Side-chain replacements in a minibinder for a heptose phosphatase

The starting design is a 63-residue minibinder modelled against D,D-heptose 1,7-bisphosphate phosphatase from Bacteroidota. Its two helices rest on a largely helical face of the target, and its first strand pairs with a target strand through backbone hydrogen bonds. Every structure and binding effect described here is computed rather than measured.

Target sequence: MLKYNEDWTLFLDRDGVINKRLPGRYVGDIEEFEFLFNVPNAIAKFSQIFGQIIVITNQQGVGKKLMTEEQLGAVHQHMYEKVEMAGGQIDAVYFCPDLKTDANPCRKPSPIMGLWAQRDFPKINFKKSIMVGDSLSDILFGKALKMETVLVETNREEMKAVLEMEKNERNFQVDRKVSGLWELAELIENEF

Starting binder sequence: MKLSFAEVERMLKEQALEVAEKGTENLRVGVFQRIDGRKRRVEPERMPQEELERRIREDLFLD

Co-folded model of the target and the binder:
Amino acid sequence: MLKYNEDWTLFLDRDGVINKRLPGRYVGDIEEFEFLFNVPNAIAKFSQIFGQIIVITNQQGVGKKLMTEEQLGAVHQHMYEKVEMAGGQIDAVYFCPDLKTDANPCRKPSPIMGLWAQRDFPKINFKKSIMVGDSLSDILFGKALKMETVLVETNREEMKAVLEMEKNERNFQVDRKVSGLWELAELIENEF
Amino acid sequence: MKLSFAEVERMLKEQALEVAEKGTENLRVGVFQRIDGRKRRVEPERMPQEELERRIREDLFLD
Repeated sequence: MLKYNEDWTLFLDRDGVINKRLPGRYVGDIEEFEFLFNVPNAIAKFSQIFGQIIVITNQQGVGKKLMTEEQLGAVHQHMYEKVEMAGGQIDAVYFCPDLKTDANPCRKPSPIMGLWAQRDFPKINFKKSIMVGDSLSDILFGKALKMETVLVETNREEMKAVLEMEKNERNFQVDRKVSGLWELAELIENEF
Repeated sequence: MKLSFAEVERMLKEQALEVAEKGTENLRVGVFQRIDGRKRRVEPERMPQEELERRIREDLFLD
């Protein structure tokens, strides 16, 4: 029997998980959006397994007025189309435009975007969910909601922060570490 | 790290409960949902706030 099935929800960070991060800046148009290795095909495999695939992304570039929500929407539409061409599906993207210093920030590690997703998709069960991210804030987000957690090793400074927390906190452990979504897809497939 | 993981986790869970209890009216979360190319997908009725609060209490505070 497979551990993961349509009762499970896959939560994905975007930058550093789906697409390549731009050092020191934000992806604000389609030409700047580059999928990481074999990501559309990985999501196609996940779509055959998980009941929902939800993207949860901090997008401070919108709050800093470095891009508009319309520009962000065009990027996400492009992402949807390429994933669909590979045979996959992303059900929704939740983004937080807030600055870290805003009064009621929705940005990860705050669980707020996860709550909004559950409200829109009542079948989401956080205890049957995986959070996949490249940063400490992603892991904390997943842990706060009682999800399984996967670290994608695409950001050296964030990897150091996660490793330091694992070293110093006995009750903090990331469930998996992978190089990218394609490796995660292969690992899940091999657990059959 | 000035705060322990247990303290951070508790603070985040308490924030989740506060949002679930008080509602979301001052929050800015943007959503891009998949839209059928031929017609707009009709959203199912959202979970009532009281049910969200109940599930958050059960899921995060009652192991």

The binder's first helix runs from target L140 and F172 toward I112 and L115, and the loop after it covers target W116. The first strand follows target residues D91 to F95, while the second helix lies by target L115, Q118 and L145. Each variant is compared with the working design, meaning the best one so far, and every replacement is in the binder.

Does L60M tend to improve or spoil binding? In the prediction it seems to do neither, so the working design stays as it is. Leucine at this position in the second helix rests against target L145 and K146, whereas the more flexible methionine reaches target P111. One nonpolar contact is traded for another, which may be why little changes.

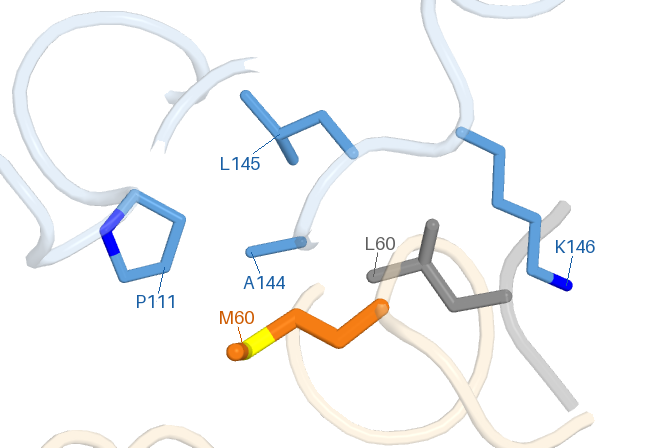
L60M, with the old side chain in gray, the new one in orange and target P111, A144, L145 and K146 in blue. Each close-up shows one of several predicted models, with close polar atoms joined by dashes; the text counts only contacts that most of the models share.

Is the combination of R28T and V31R likely to improve, impair or maintain binding? It is predicted to impair it, and both are left behind. Binder R28, in the loop before the first strand, only grazes target P97, D98 and C106, while binder V31, in that strand, sits against target Y94. The variant cannot be placed reliably on the target, so its new contacts are unknown. A long, charged arginine may fit poorly where a compact valine meets the ring, but the two replacements cannot be judged separately.

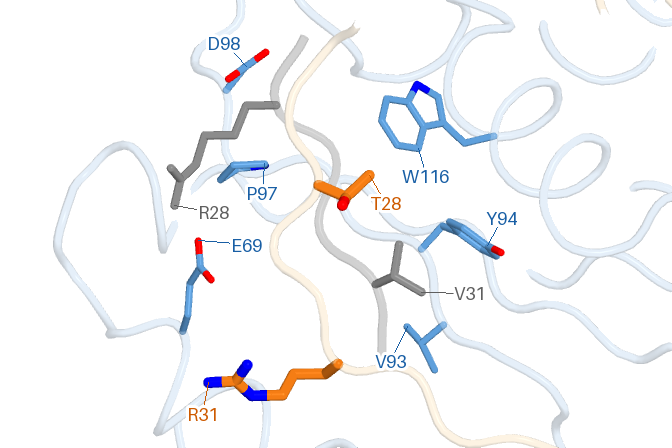
R28T and V31R, laid onto the earlier design's pose, with target E69, V93, Y94, P97, D98 and W116.

What is the call on Q33R: keep, cut or indifferent? Indifferent; predicted binding is flat, and glutamine stays. This first-strand side chain only brushes the target around Y80, D91 and D120, and arginine does much the same. Despite the two nearby aspartates, its positive charge forms no steady salt bridge.

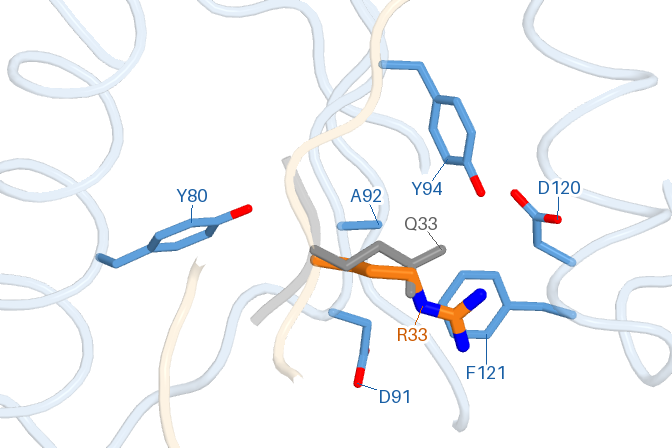
Q33R with target Y80, D91, A92, Y94, D120 and F121.

Would you keep or drop a variant carrying R46P and D59N? Keep it; predicted binding improves greatly, and it becomes the working design. In the loop before the second helix, binder R46 forms a salt bridge with target D120 but also presses against the like charge of target R119. Proline gives up the bridge and removes the repulsion, touching R119 only lightly. In the second helix, binder D59 has a backbone hydrogen bond to target K127, whereas N59 lies against target L115 and F126 and hydrogen-bonds to target Q118. A neutral amide is plausibly easier than a carboxylate to bury beside nonpolar groups. Either replacement, or both, could account for the gain.

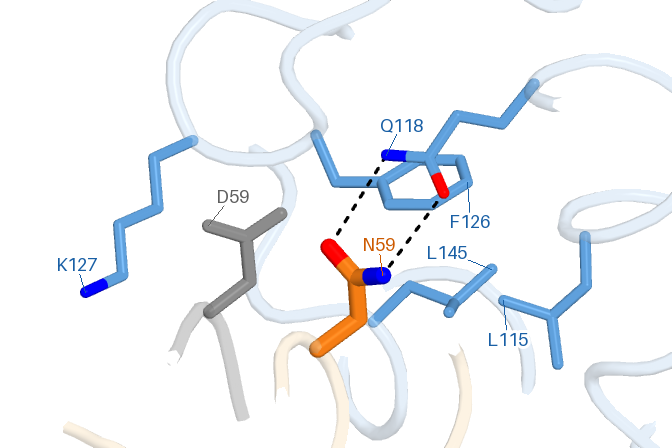
D59N with target L115, Q118, F126, K127 and L145.

What impact does L60M have on binding strength in this new setting? Predicted strength increases, and methionine is carried forward. Here the old and new side chains both contact target P111, so the direct contacts do not explain the gain. Elsewhere, binder E9 gains a salt bridge with target K146, although binder K13 also brings a like charge near that lysine. Since L60M makes no difference in the starting design, its value appears to depend on the surrounding binder, perhaps on the adjacent N59.

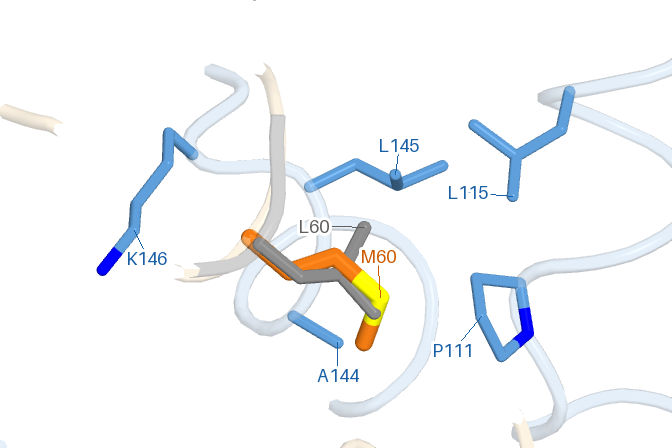
L60M with target P111, L115, A144, L145 and K146.

Does D63I tend to help or harm binding? It seems to do neither in the model, and it is not adopted. The binder's last residue makes a backbone hydrogen bond to target K127 as either aspartate or isoleucine. A contact made through the main chain can survive even a drastic change of side chain.

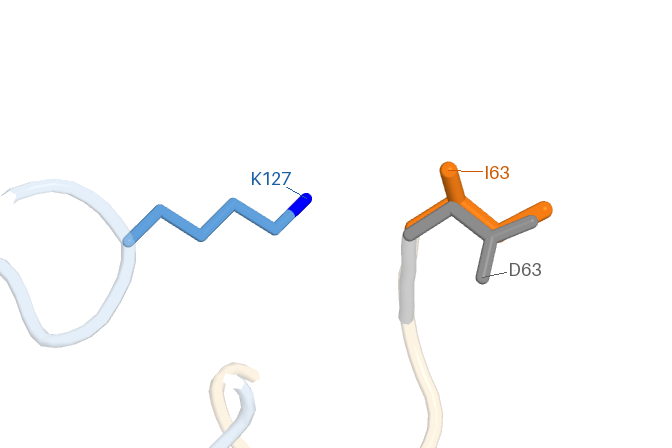
D63I beside target K127.

Would you expect V29N with E51L to improve, impair or maintain binding? The pair likely impairs it, by the prediction, and is set aside. Binder V29, just before the first strand, nestles against target C106, M113 and W116, while asparagine retains only C106. Binder E51, in the second helix, has just a glancing contact with target R119, and leucine there finds no lasting partner. Putting a polar amide on a nonpolar patch is the more obvious suspect, although this variant does not isolate it.

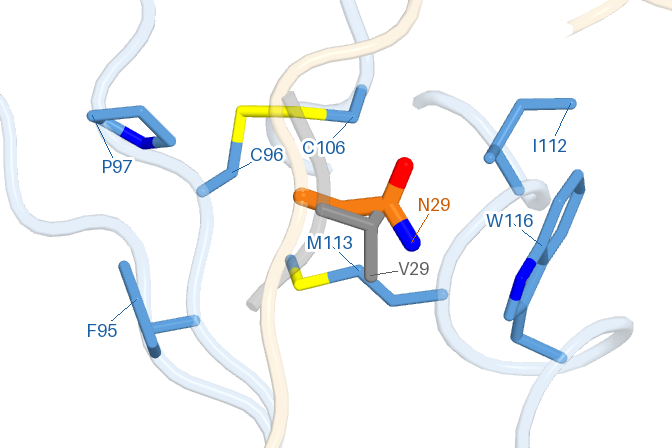
V29N with target F95, P97, C106, I112, M113 and W116.

Is L52V one to keep, to cut or to treat with indifference? Cut it; predicted binding worsens. From the second helix, leucine spans target I112, L115 and W116, whereas valine scarcely reaches L115. Both side chains are hydrophobic, so the loss probably comes from length: valine is a carbon shorter and leaves this patch poorly covered.

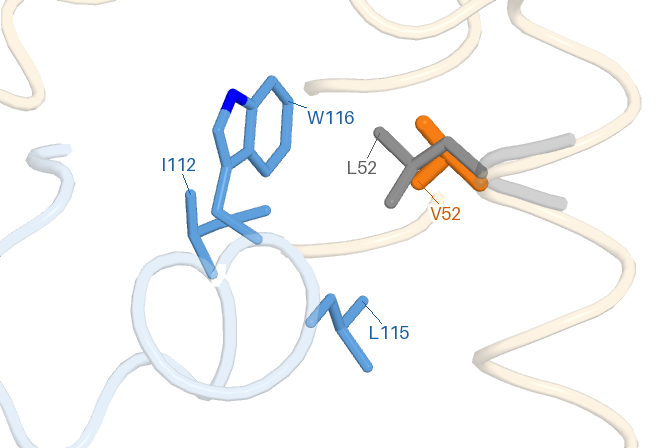
L52V with target I112, L115 and W116.

Should the V31Y variant be kept or dropped? Drop it; modelled binding suffers. Valine's contact with target Y94 is lost, and the tyrosine merely skims target V93 and F95. The larger ring apparently cannot use the space that valine fills along the paired strands. The earlier variant containing V31R fits the same reading.

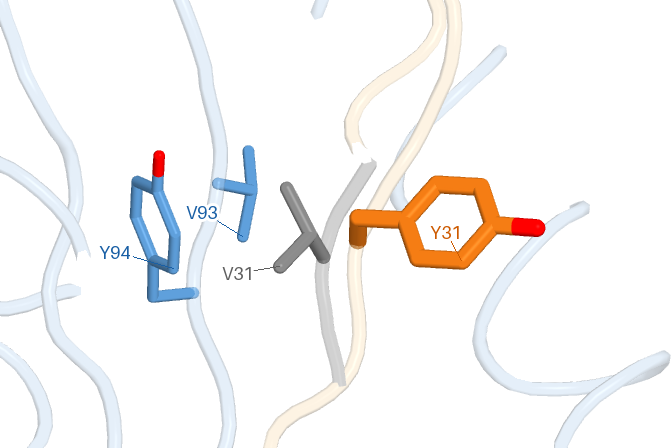
V31Y with target V93 and Y94.

How does K39L affect binding strength? Computed strength increases, and the replacement joins the working design. Lysine on the binder's second strand makes only faint contact with target G73. Leucine settles against target H76 and Y80 and adds a backbone hydrogen bond to target Q77. The rings on this target helix offer a good surface for a nonpolar side chain, which probably explains the gain. Nearby, binder R34 switches its salt bridge from target E84 to D91.

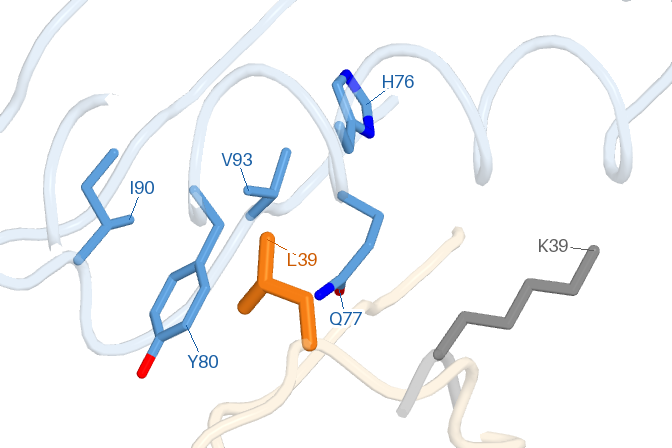
K39L, with the old binder laid onto the new pose, beside target H76, Q77, Y80, I90 and V93.

Do A6D and V29P together tend to improve or spoil binding? They tend to spoil it in the prediction, and neither is retained. Position 6, in the binder's first helix, has no stable target contact before or after. At binder position 29, proline keeps target M113 but trades C106 for W116. Binder V19, T24 and R28 also lose their respective contacts with target I112, W116 and P97. Proline's constrained backbone may reshape the loop, though a contribution from A6D cannot be excluded.

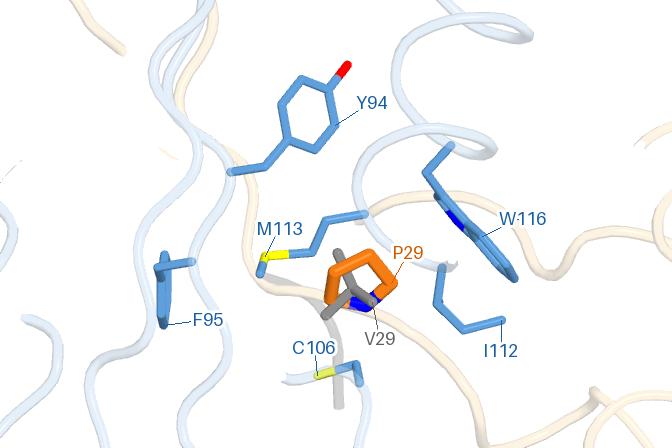
V29P with target Y94, F95, C106, I112, M113 and W116.

What is your estimate for S4N with L27V: improved, impaired or maintained binding? It is predicted to be maintained, so the working design stands. Binder residue 4, near the start of the chain, hardly meets target E169 in either form. In the loop after the first helix, shortening L27 to valine loses target I112 but keeps W116. Binder V29 and P44 gain contact with that same tryptophan, which may compensate.

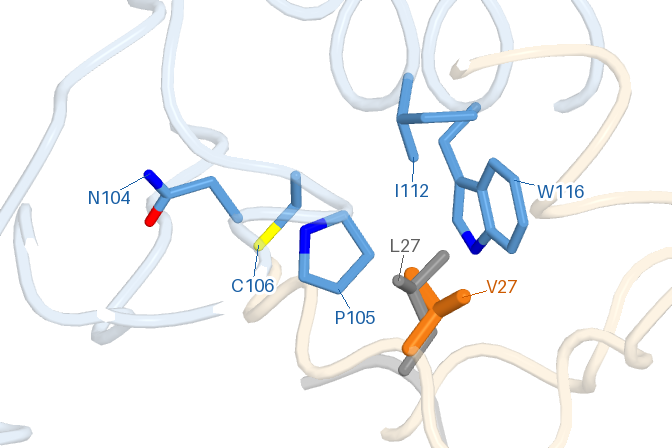
L27V with target N104, P105, C106, I112 and W116.

Keep, cut or indifferent for V29L? Indifferent; computed binding is level, and valine remains. Leucine holds on to target C106 and exchanges M113 for W116. Seen beside the asparagine and proline variants, this suggests that the site allows some variation in size, provided the residue is nonpolar and does not constrain the loop.

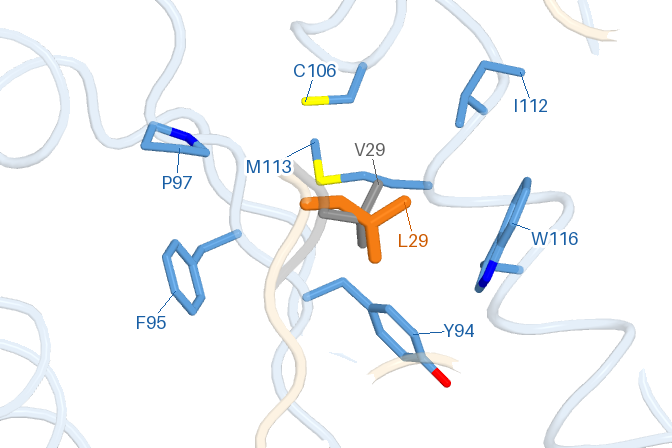
V29L with target Y94, P97, C106, I112, M113 and W116.

Would you keep F5H or drop it? Either way; predicted binding does not shift appreciably, and phenylalanine stays. At the start of the first helix, histidine preserves the packing against target K143, E169 and F172, but loses target L140 and a backbone hydrogen bond to E169. A smaller, more polar ring seems adequate in these partly charged surroundings.

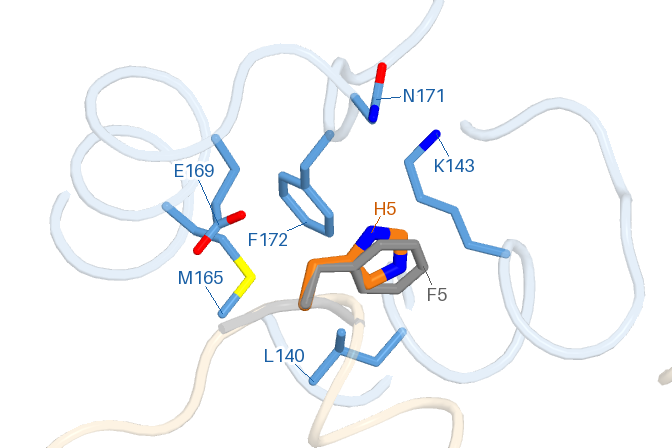
F5H with target L140, K143, M165, E169, N171 and F172.

What does R34E do to binding strength? Predicted strength is essentially unaffected, and arginine is retained. Reversing this first-strand charge removes the salt bridge with target D91 and the contact with target Q89. Glutamate still lies against target Y80 and D91, and the hydrogen bond between its backbone and that of D91 persists. Strand pairing and packing appear to matter more here than charge.

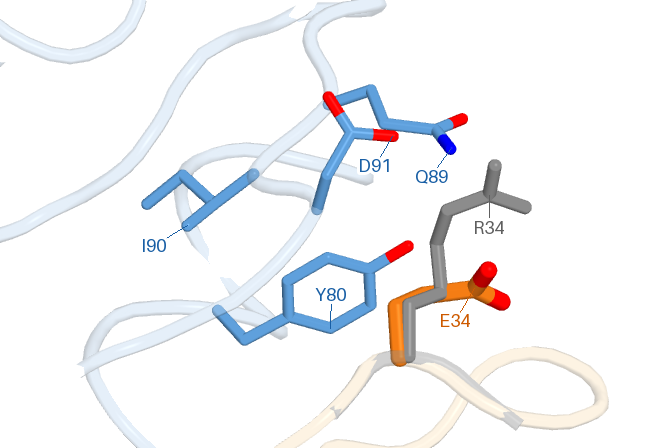
R34E with target Y80, Q89, I90 and D91.

The best design overall carries K39L, R46P, D59N and L60M. It is predicted to bind far better than the start, and its interface is modelled with confidence.

Final binder sequence: MKLSFAEVERMLKEQALEVAEKGTENLRVGVFQRIDGRLRRVEPEPMPQEELERRIRENMFLD

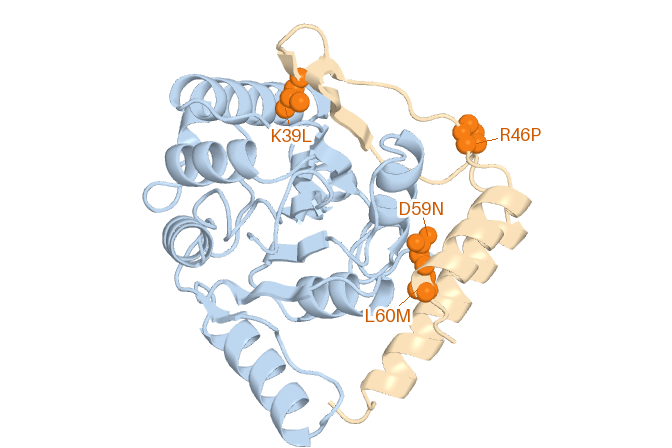
The final complex, with the target in pale blue, the binder in pale orange and the side chains from K39L, R46P, D59N and L60M as orange spheres.

For this target, the predictions favor a paired strand flanked by well-fitted nonpolar side chains. Binder G30, F32 and R34 make backbone hydrogen bonds to target F95, V93 and D91, and F32, which no variant tests, also rests on target L72, G73 and H76. Binder position 31 does best with a compact valine against target Y94, and position 29 accepts valine or leucine near target C106. Leucine is favored at binder position 52, where it reaches target I112, L115 and W116, and at position 39, where it covers target H76 and Y80. The uncharged binder pair P46 and N59 is favored near target R119 and Q118, and with that pair present, so is M60 against target P111.

The predictions argue against shortening binder position 52 or putting a bulky residue at 31. Less certainly, because those replacements come with others, they also disfavor asparagine or proline at 29. The charge changes tried at binder positions 33, 34 and 63 make little difference, so the clearest guide to predicted binding is how well a side chain's length and shape match the nonpolar surface beneath it.